Researcher: How does a binder cover a hydrophobic patch while also satisfying the acidic side chains and exposed backbone around it? That is the problem at this site on an archaeal dephospho-CoA kinase.

The target sequence: MQELADFGNNNNNFLSRLECTMLLGVTGRNAAGKTTIVEWFVNQGWDGCSCSDAIRHWLRENGQEITRENLTQGGRTLRSQGGAGILAEMLLDRMNPEQNTIIDSIRTPDEVFALRSRDDFLLIEVNVPLDLRWRRMQERARDGDPVDYEFFLKQEDAEAIAEDSSGQALIATANLSDIVISNHGTLSELYESLEILISTFNQNV

The starting minibinder, 80 residues long: MNMKEFILRFRRQFGFFTKFYVGELELLGSAYKETGSEEIKRQFEETFENFVNSLERFFKKMKERYKEAREEDKREAARQ

Predicted complex (target, then binder):
Amino acid sequence: MQELADFGNNNNNFLSRLECTMLLGVTGRNAAGKTTIVEWFVNQGWDGCSCSDAIRHWLRENGQEITRENLTQGGRTLRSQGGAGILAEMLLDRMNPEQNTIIDSIRTPDEVFALRSRDDFLLIEVNVPLDLRWRRMQERARDGDPVDYEFFLKQEDAEAIAEDSSGQALIATANLSDIVISNHGTLSELYESLEILISTFNQNV
Amino acid sequence: MNMKEFILRFRRQFGFFTKFYVGELELLGSAYKETGSEEIKRQFEETFENFVNSLERFFKKMKERYKEAREEDKREAARQ
Repeated sequence: MQELADFGNNNNNFLSRLECTMLLGVTGRNAAGKTTIVEWFVNQGWDGCSCSDAIRHWLRENGQEITRENLTQGGRTLRSQGGAGILAEMLLDRMNPEQNTIIDSIRTPDEVFALRSRDDFLLIEVNVPLDLRWRRMQERARDGDPVDYEFFLKQEDAEAIAEDSSGQALIATANLSDIVISNHGTLSELYESLEILISTFNQNV
Repeated sequence: MNMKEFILRFRRQFGFFTKFYVGELELLGSAYKETGSEEIKRQFEETFENFVNSLERFFKKMKERYKEAREEDKREAARQ
């Protein structure tokens, strides 16, 4: 039985959907699993990038070193000159339109609005409870991770709420999501969800 | 966008939402039937809530795009 492949017929508009590329964006909190998702899609042959790649490209064009400070200042300069969605616009200009692409770490509504100029753009929110994200950070022990729970909470609060029109606004961005993936189980369970998601792109159903 | 474009975009995105969320619910439902896990039951309930919320946002957007498509068709008809 062809479940979703009930549209496995060969002679209707369904076939034209299989010829379309897809553009995905990923948003979510630190340690929610965004990197795991992006890496999974890259392993399936997708291009992966982030808004920081737009800044890196711009810095190189201006002969500047790729440093944390230059990335931060470059992002501020670009947004000041071209608006809050400029980094997403720069990615759209540079990406291969014939390749499926997933964009990591979308953080603002203006980036979402710019990416929605592509009618095939879908935004994924990766959702994980706070307690589980804290546990995952402790287990990975990455440089720069908060060393205690109170500092972790401060970082979380700072990332969640925009302080002005140019600030990062993860809550407002998540409210624009098209799909929510809950990543509170095993890695195998996450991969099952991703298989379902990618199957909708491949189906001739 | 005109009405033909609206219908194609509506069909594509509506199909995508329903296939994804229905697939997730079927997977979780089968796992709950097999295990009786309270955690899987909670995940099912959360997934259903996410599905409903996503559809509400989607339909709100589609109502706005429908109005835009109607206005575009009016302008196109007036030019002919």

Modeller: The structures and binding effects discussed here are all computed, and none is measured. Each round is compared with the reference, the best design up to that point.

Researcher: What do R11P and F16S do in the binder's first helix?

Modeller: The modelled interaction gets weaker. Binder R11 sits near the like-charged target R17, while F16 rests against target L122, I179, L197, T200 and F201. The variant cannot be placed reliably. Proline may disrupt the helix and serine may give up hydrophobic packing, but their effects cannot be separated.

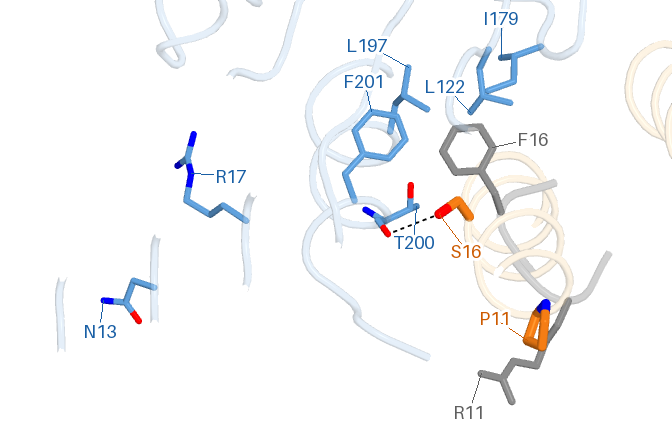
R11P and F16S, with old side chains in gray, new ones in orange, and target residues including R17, L122 and F201 in blue. In every panel, a dashed line is a polar contact in that particular model; the discussion ignores those that don't recur across predictions.

Researcher: And N50E, in the second helix?

Modeller: That is computed to be unfavorable. Binder N50 lies against target V180, and the glutamate variant has no dependable bound structure. A charge beside that nonpolar residue may be costly.

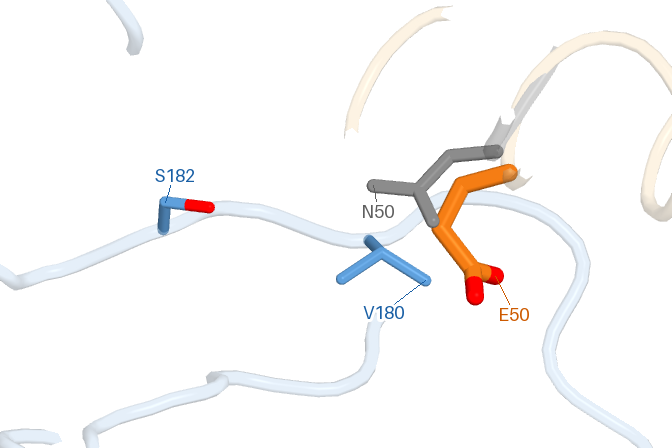
N50E beside target V180 and S182.

Researcher: What about F17I, in the first helix?

Modeller: This variant is expected to be a far stronger binder and becomes the reference. Phenylalanine presses against target D178 and I179, whereas isoleucine only grazes them. Binder F16 trades target I179 and L197 for M22, R57 exchanges a hydrogen bond to target N175 for one to S177, and R65 bonds to the target R116 backbone. The smaller side chain may let both helices settle differently.

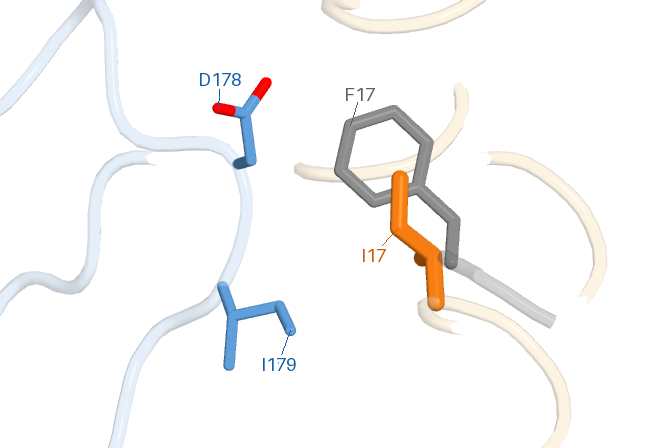
F17I beside target D178 and I179.

Researcher: How do Q13H and K61D fare?

Modeller: Predicted binding is about the same, so the reference stays. Histidine preserves glutamine's hydrogen bond to the target D119 backbone and its contact with L122. Aspartate at 61 loses a salt bridge to target D178 but also removes a positive charge near target R116, and these effects may offset each other.

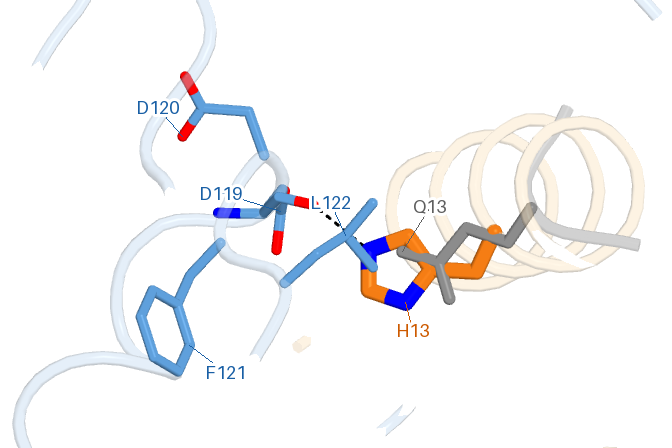
Q13H with target D119, D120, F121 and L122.

Researcher: What follows from K4E with R57L?

Modeller: A weaker binder is expected. Position 4 goes from brushing target F7 to no lasting contact. Leucine at 57 still meets target L176 but cannot make arginine's hydrogen bonds to S177. That loss is a plausible cause, though the pair does not isolate it.

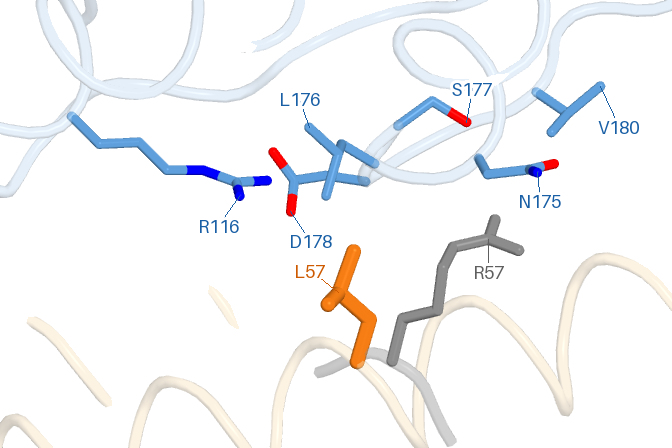
R57L near target N175, L176 and S177.

Researcher: And I17L with K19S?

Modeller: The pair is computed to be unfavorable. Leucine at 17 skims target D178 but no longer reaches I179, and serine replaces lysine's packing against target T200 with only glancing contacts. Either mutation could loosen the first helix's fit.

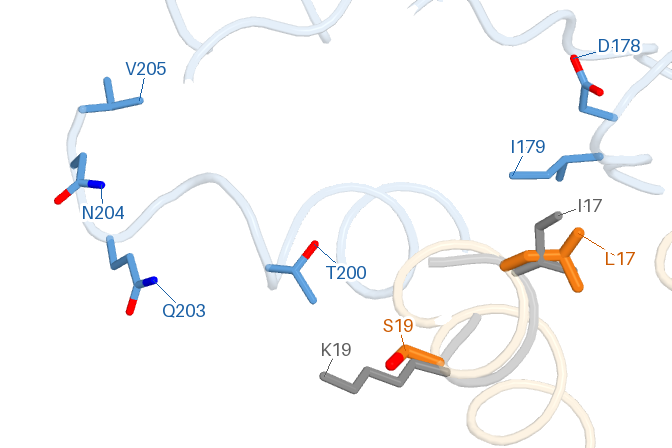
I17L and K19S near target D178, I179 and T200.

Researcher: What happens with L27R and S54N?

Modeller: The modelled interaction weakens. Arginine keeps leucine's contact with target E192 and adds a hydrogen bond to S193. Asparagine keeps serine's bond to the target D178 backbone and adds packing there. These gains do not explain the outcome.

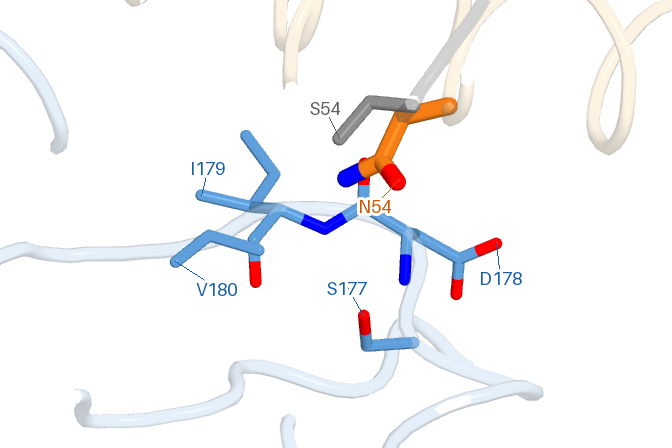
S54N with target S177, D178, I179 and V180.

Researcher: How about E5R and A31K?

Modeller: The modelled interaction gets stronger, and both mutations enter the reference. Neither original residue holds a steady contact, but R5 now forms a salt bridge with target D119, and K31 with target E192. Matching acidic residues toward both ends of the first helix probably helps, though neither mutation can be credited alone.

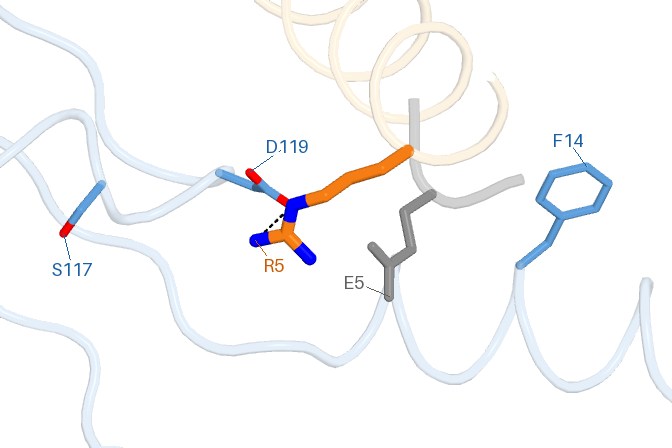
E5R near target F14, S117 and D119.

Researcher: What do R12E and R57Y do?

Modeller: They are computed to be roughly neutral and are not kept. Position 12 shifts a faint contact from target D120 to E19. Tyrosine gives up arginine's hydrogen bonds to target S177, but lies against L176 and S177 and bonds to R116. It may thus compensate in a way leucine cannot.

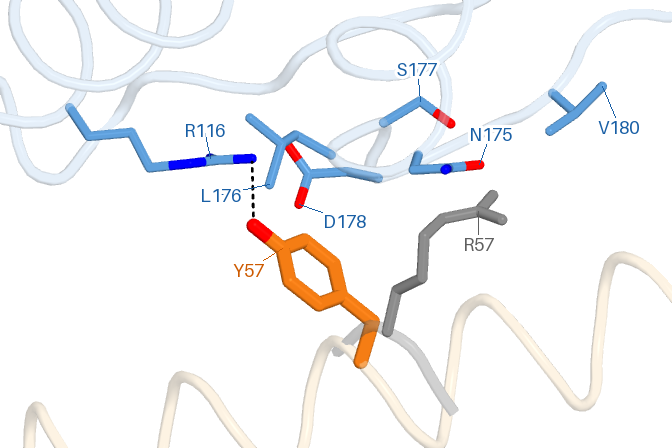
R57Y near target R116, L176 and S177.

Researcher: And F16I?

Modeller: It is expected to give a stronger binder and joins the reference. Isoleucine touches the same target residues as phenylalanine: M22, L122, T200 and F201. Binder R12 gains contact with target M22 and K19 with target Q203, while L27 loses target I196. A compact hydrophobic group may fill the site while letting its neighbors approach.

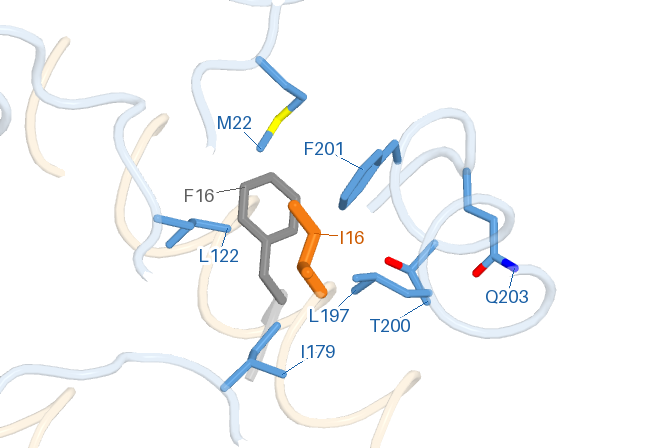
F16I among target M22, L122, T200 and F201.

Researcher: What does R65K do in the second helix?

Modeller: The modelled interaction is essentially unchanged, and arginine stays. It touches target D119 and bonds to its backbone, but sits near the positive target R116. Lysine only brushes R116, which suggests that the D119 contacts bring little net benefit.

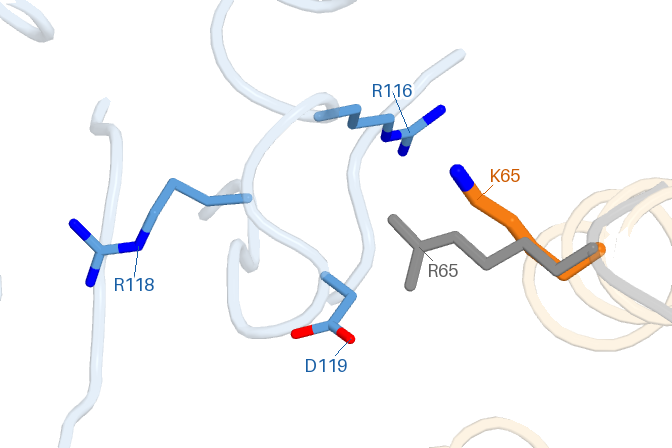
R65K near target R116, R118 and D119.

Researcher: What about Q43R with K61E?

Modeller: Binding is predicted to be similar, so neither is retained. Position 43 swaps contact with target H184 for a salt bridge to E189. Position 61 turns repulsion from target R116 into a salt bridge but loses the one to D178. Hydrogen bonds to target D119 and S182 also disappear, perhaps cancelling any gain.

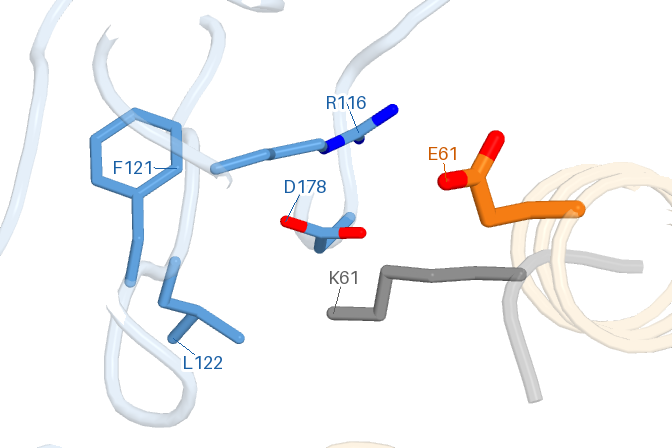
K61E with target R116, F121, L122 and D178.

Researcher: How do R9T and R65V compare with the reference?

Modeller: They are computed to make little difference, and the reference stands. Threonine loses arginine's salt bridge to target D119, and valine has no stable partner. Binder R5 also pairs with D119, which may make these arginines dispensable.

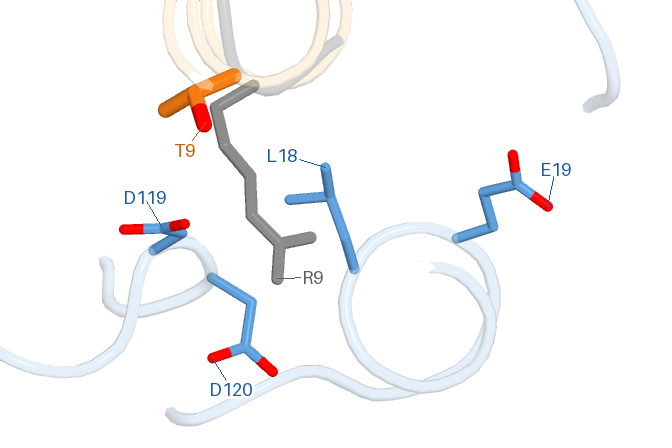
R9T near target L18, E19, D119 and D120.

Researcher: And L27H with R65P?

Modeller: The variant is expected to bind about equally well and is not carried forward. Histidine replaces leucine's packing against target E192 with a hydrogen bond, while proline loses the contacts with target D119. Binder K31 gains a salt bridge to target E189 as R9 loses its own to D119. Proline usually strains a helix, but position 65 may be peripheral enough to tolerate it.

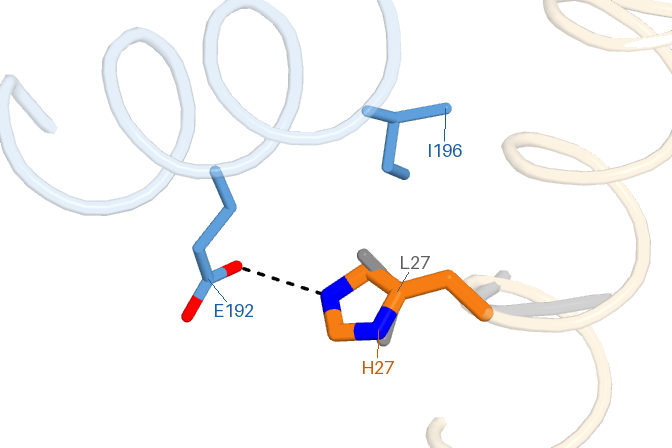
L27H beside target E192 and I196.

Researcher: What is the effect of N50Q?

Modeller: The modelled interaction holds level, and asparagine remains. Glutamine keeps the contact with target V180 but drops the hydrogen bond to S182. That suggests glutamate's difficulty here is charge more than length, although the two are judged against different references.

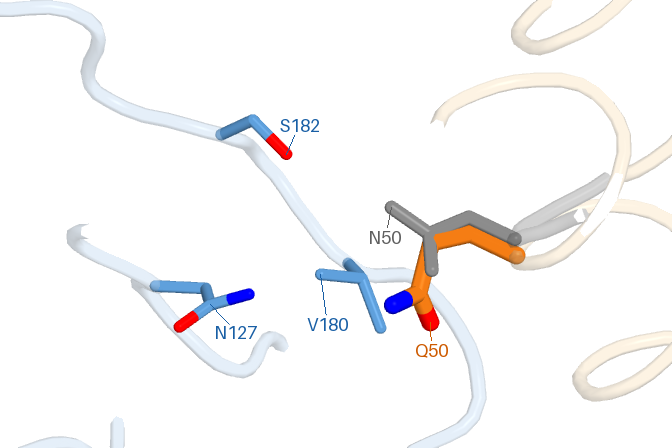
N50Q near target N127, V180 and S182.

Researcher: And R5K?

Modeller: It is computed to be about neutral, leaving the reference as it is. Lysine loses arginine's contact with target L15 but preserves the salt bridge to D119, so either positive side chain seems to serve.

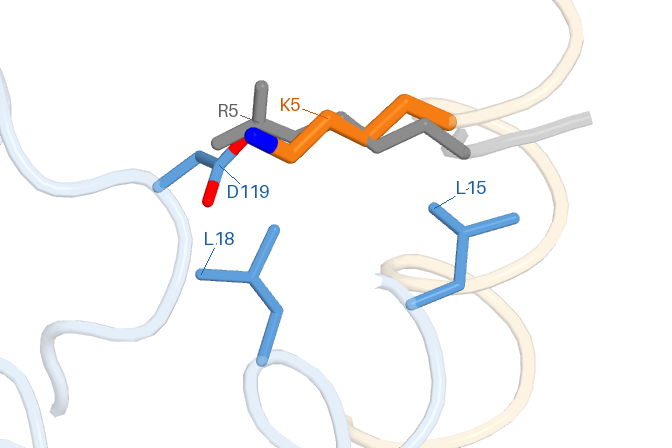
R5K near target L15, L18 and D119.

Researcher: Which design comes out best overall?

Modeller: The one carrying E5R, F16I, F17I and A31K. It is expected to be a far stronger binder than the start, and its interface is predicted with confidence.

Its sequence: MNMKRFILRFRRQFGIITKFYVGELELLGSKYKETGSEEIKRQFEETFENFVNSLERFFKKMKERYKEAREEDKREAARQ

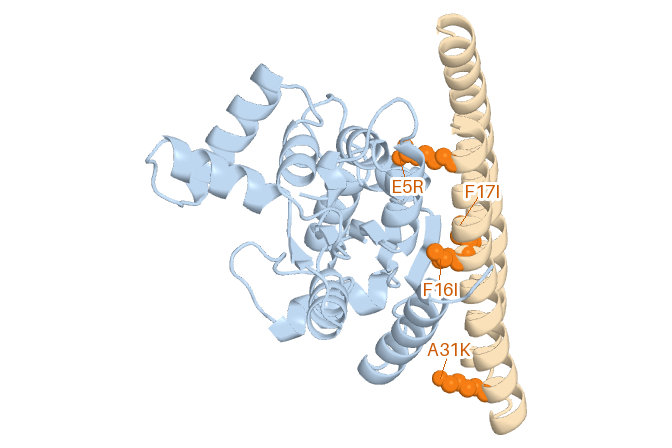
The final complex, with the target in pale blue, the binder in pale orange, and side chains that differ from the start as orange spheres.

Researcher: What does this target want from a binder?

Modeller: The predictions favor a hydrophobic center on the first helix, with binder positions 16, 17 and 20 covering target M22, L122, I179 and the helix face from I196 to F201. Isoleucine is preferred over phenylalanine at both 16 and 17, with the larger gain at 17. On either side, positive residues at 5 and 31 are favored as a pair, facing target D119 and E192.

Along the target stretch from S177 to S182, the models use hydrogen-bonding side chains: binder Y21, S54 and R57, plus a neutral amide at 50. F20 and Y21 are never varied, so their roles rest on contacts alone. Binder positions 9, 61 and 65 appear tolerant despite their contacts.

The predictions argue against glutamate at 50. Less certainly, because the mutations come in pairs, they also disfavor proline at 11, serine at 16 or 19, leucine at 17, and a side chain at 57 that cannot form hydrogen bonds. Extra contacts alone do not ensure stronger predicted binding, as L27R with S54N shows.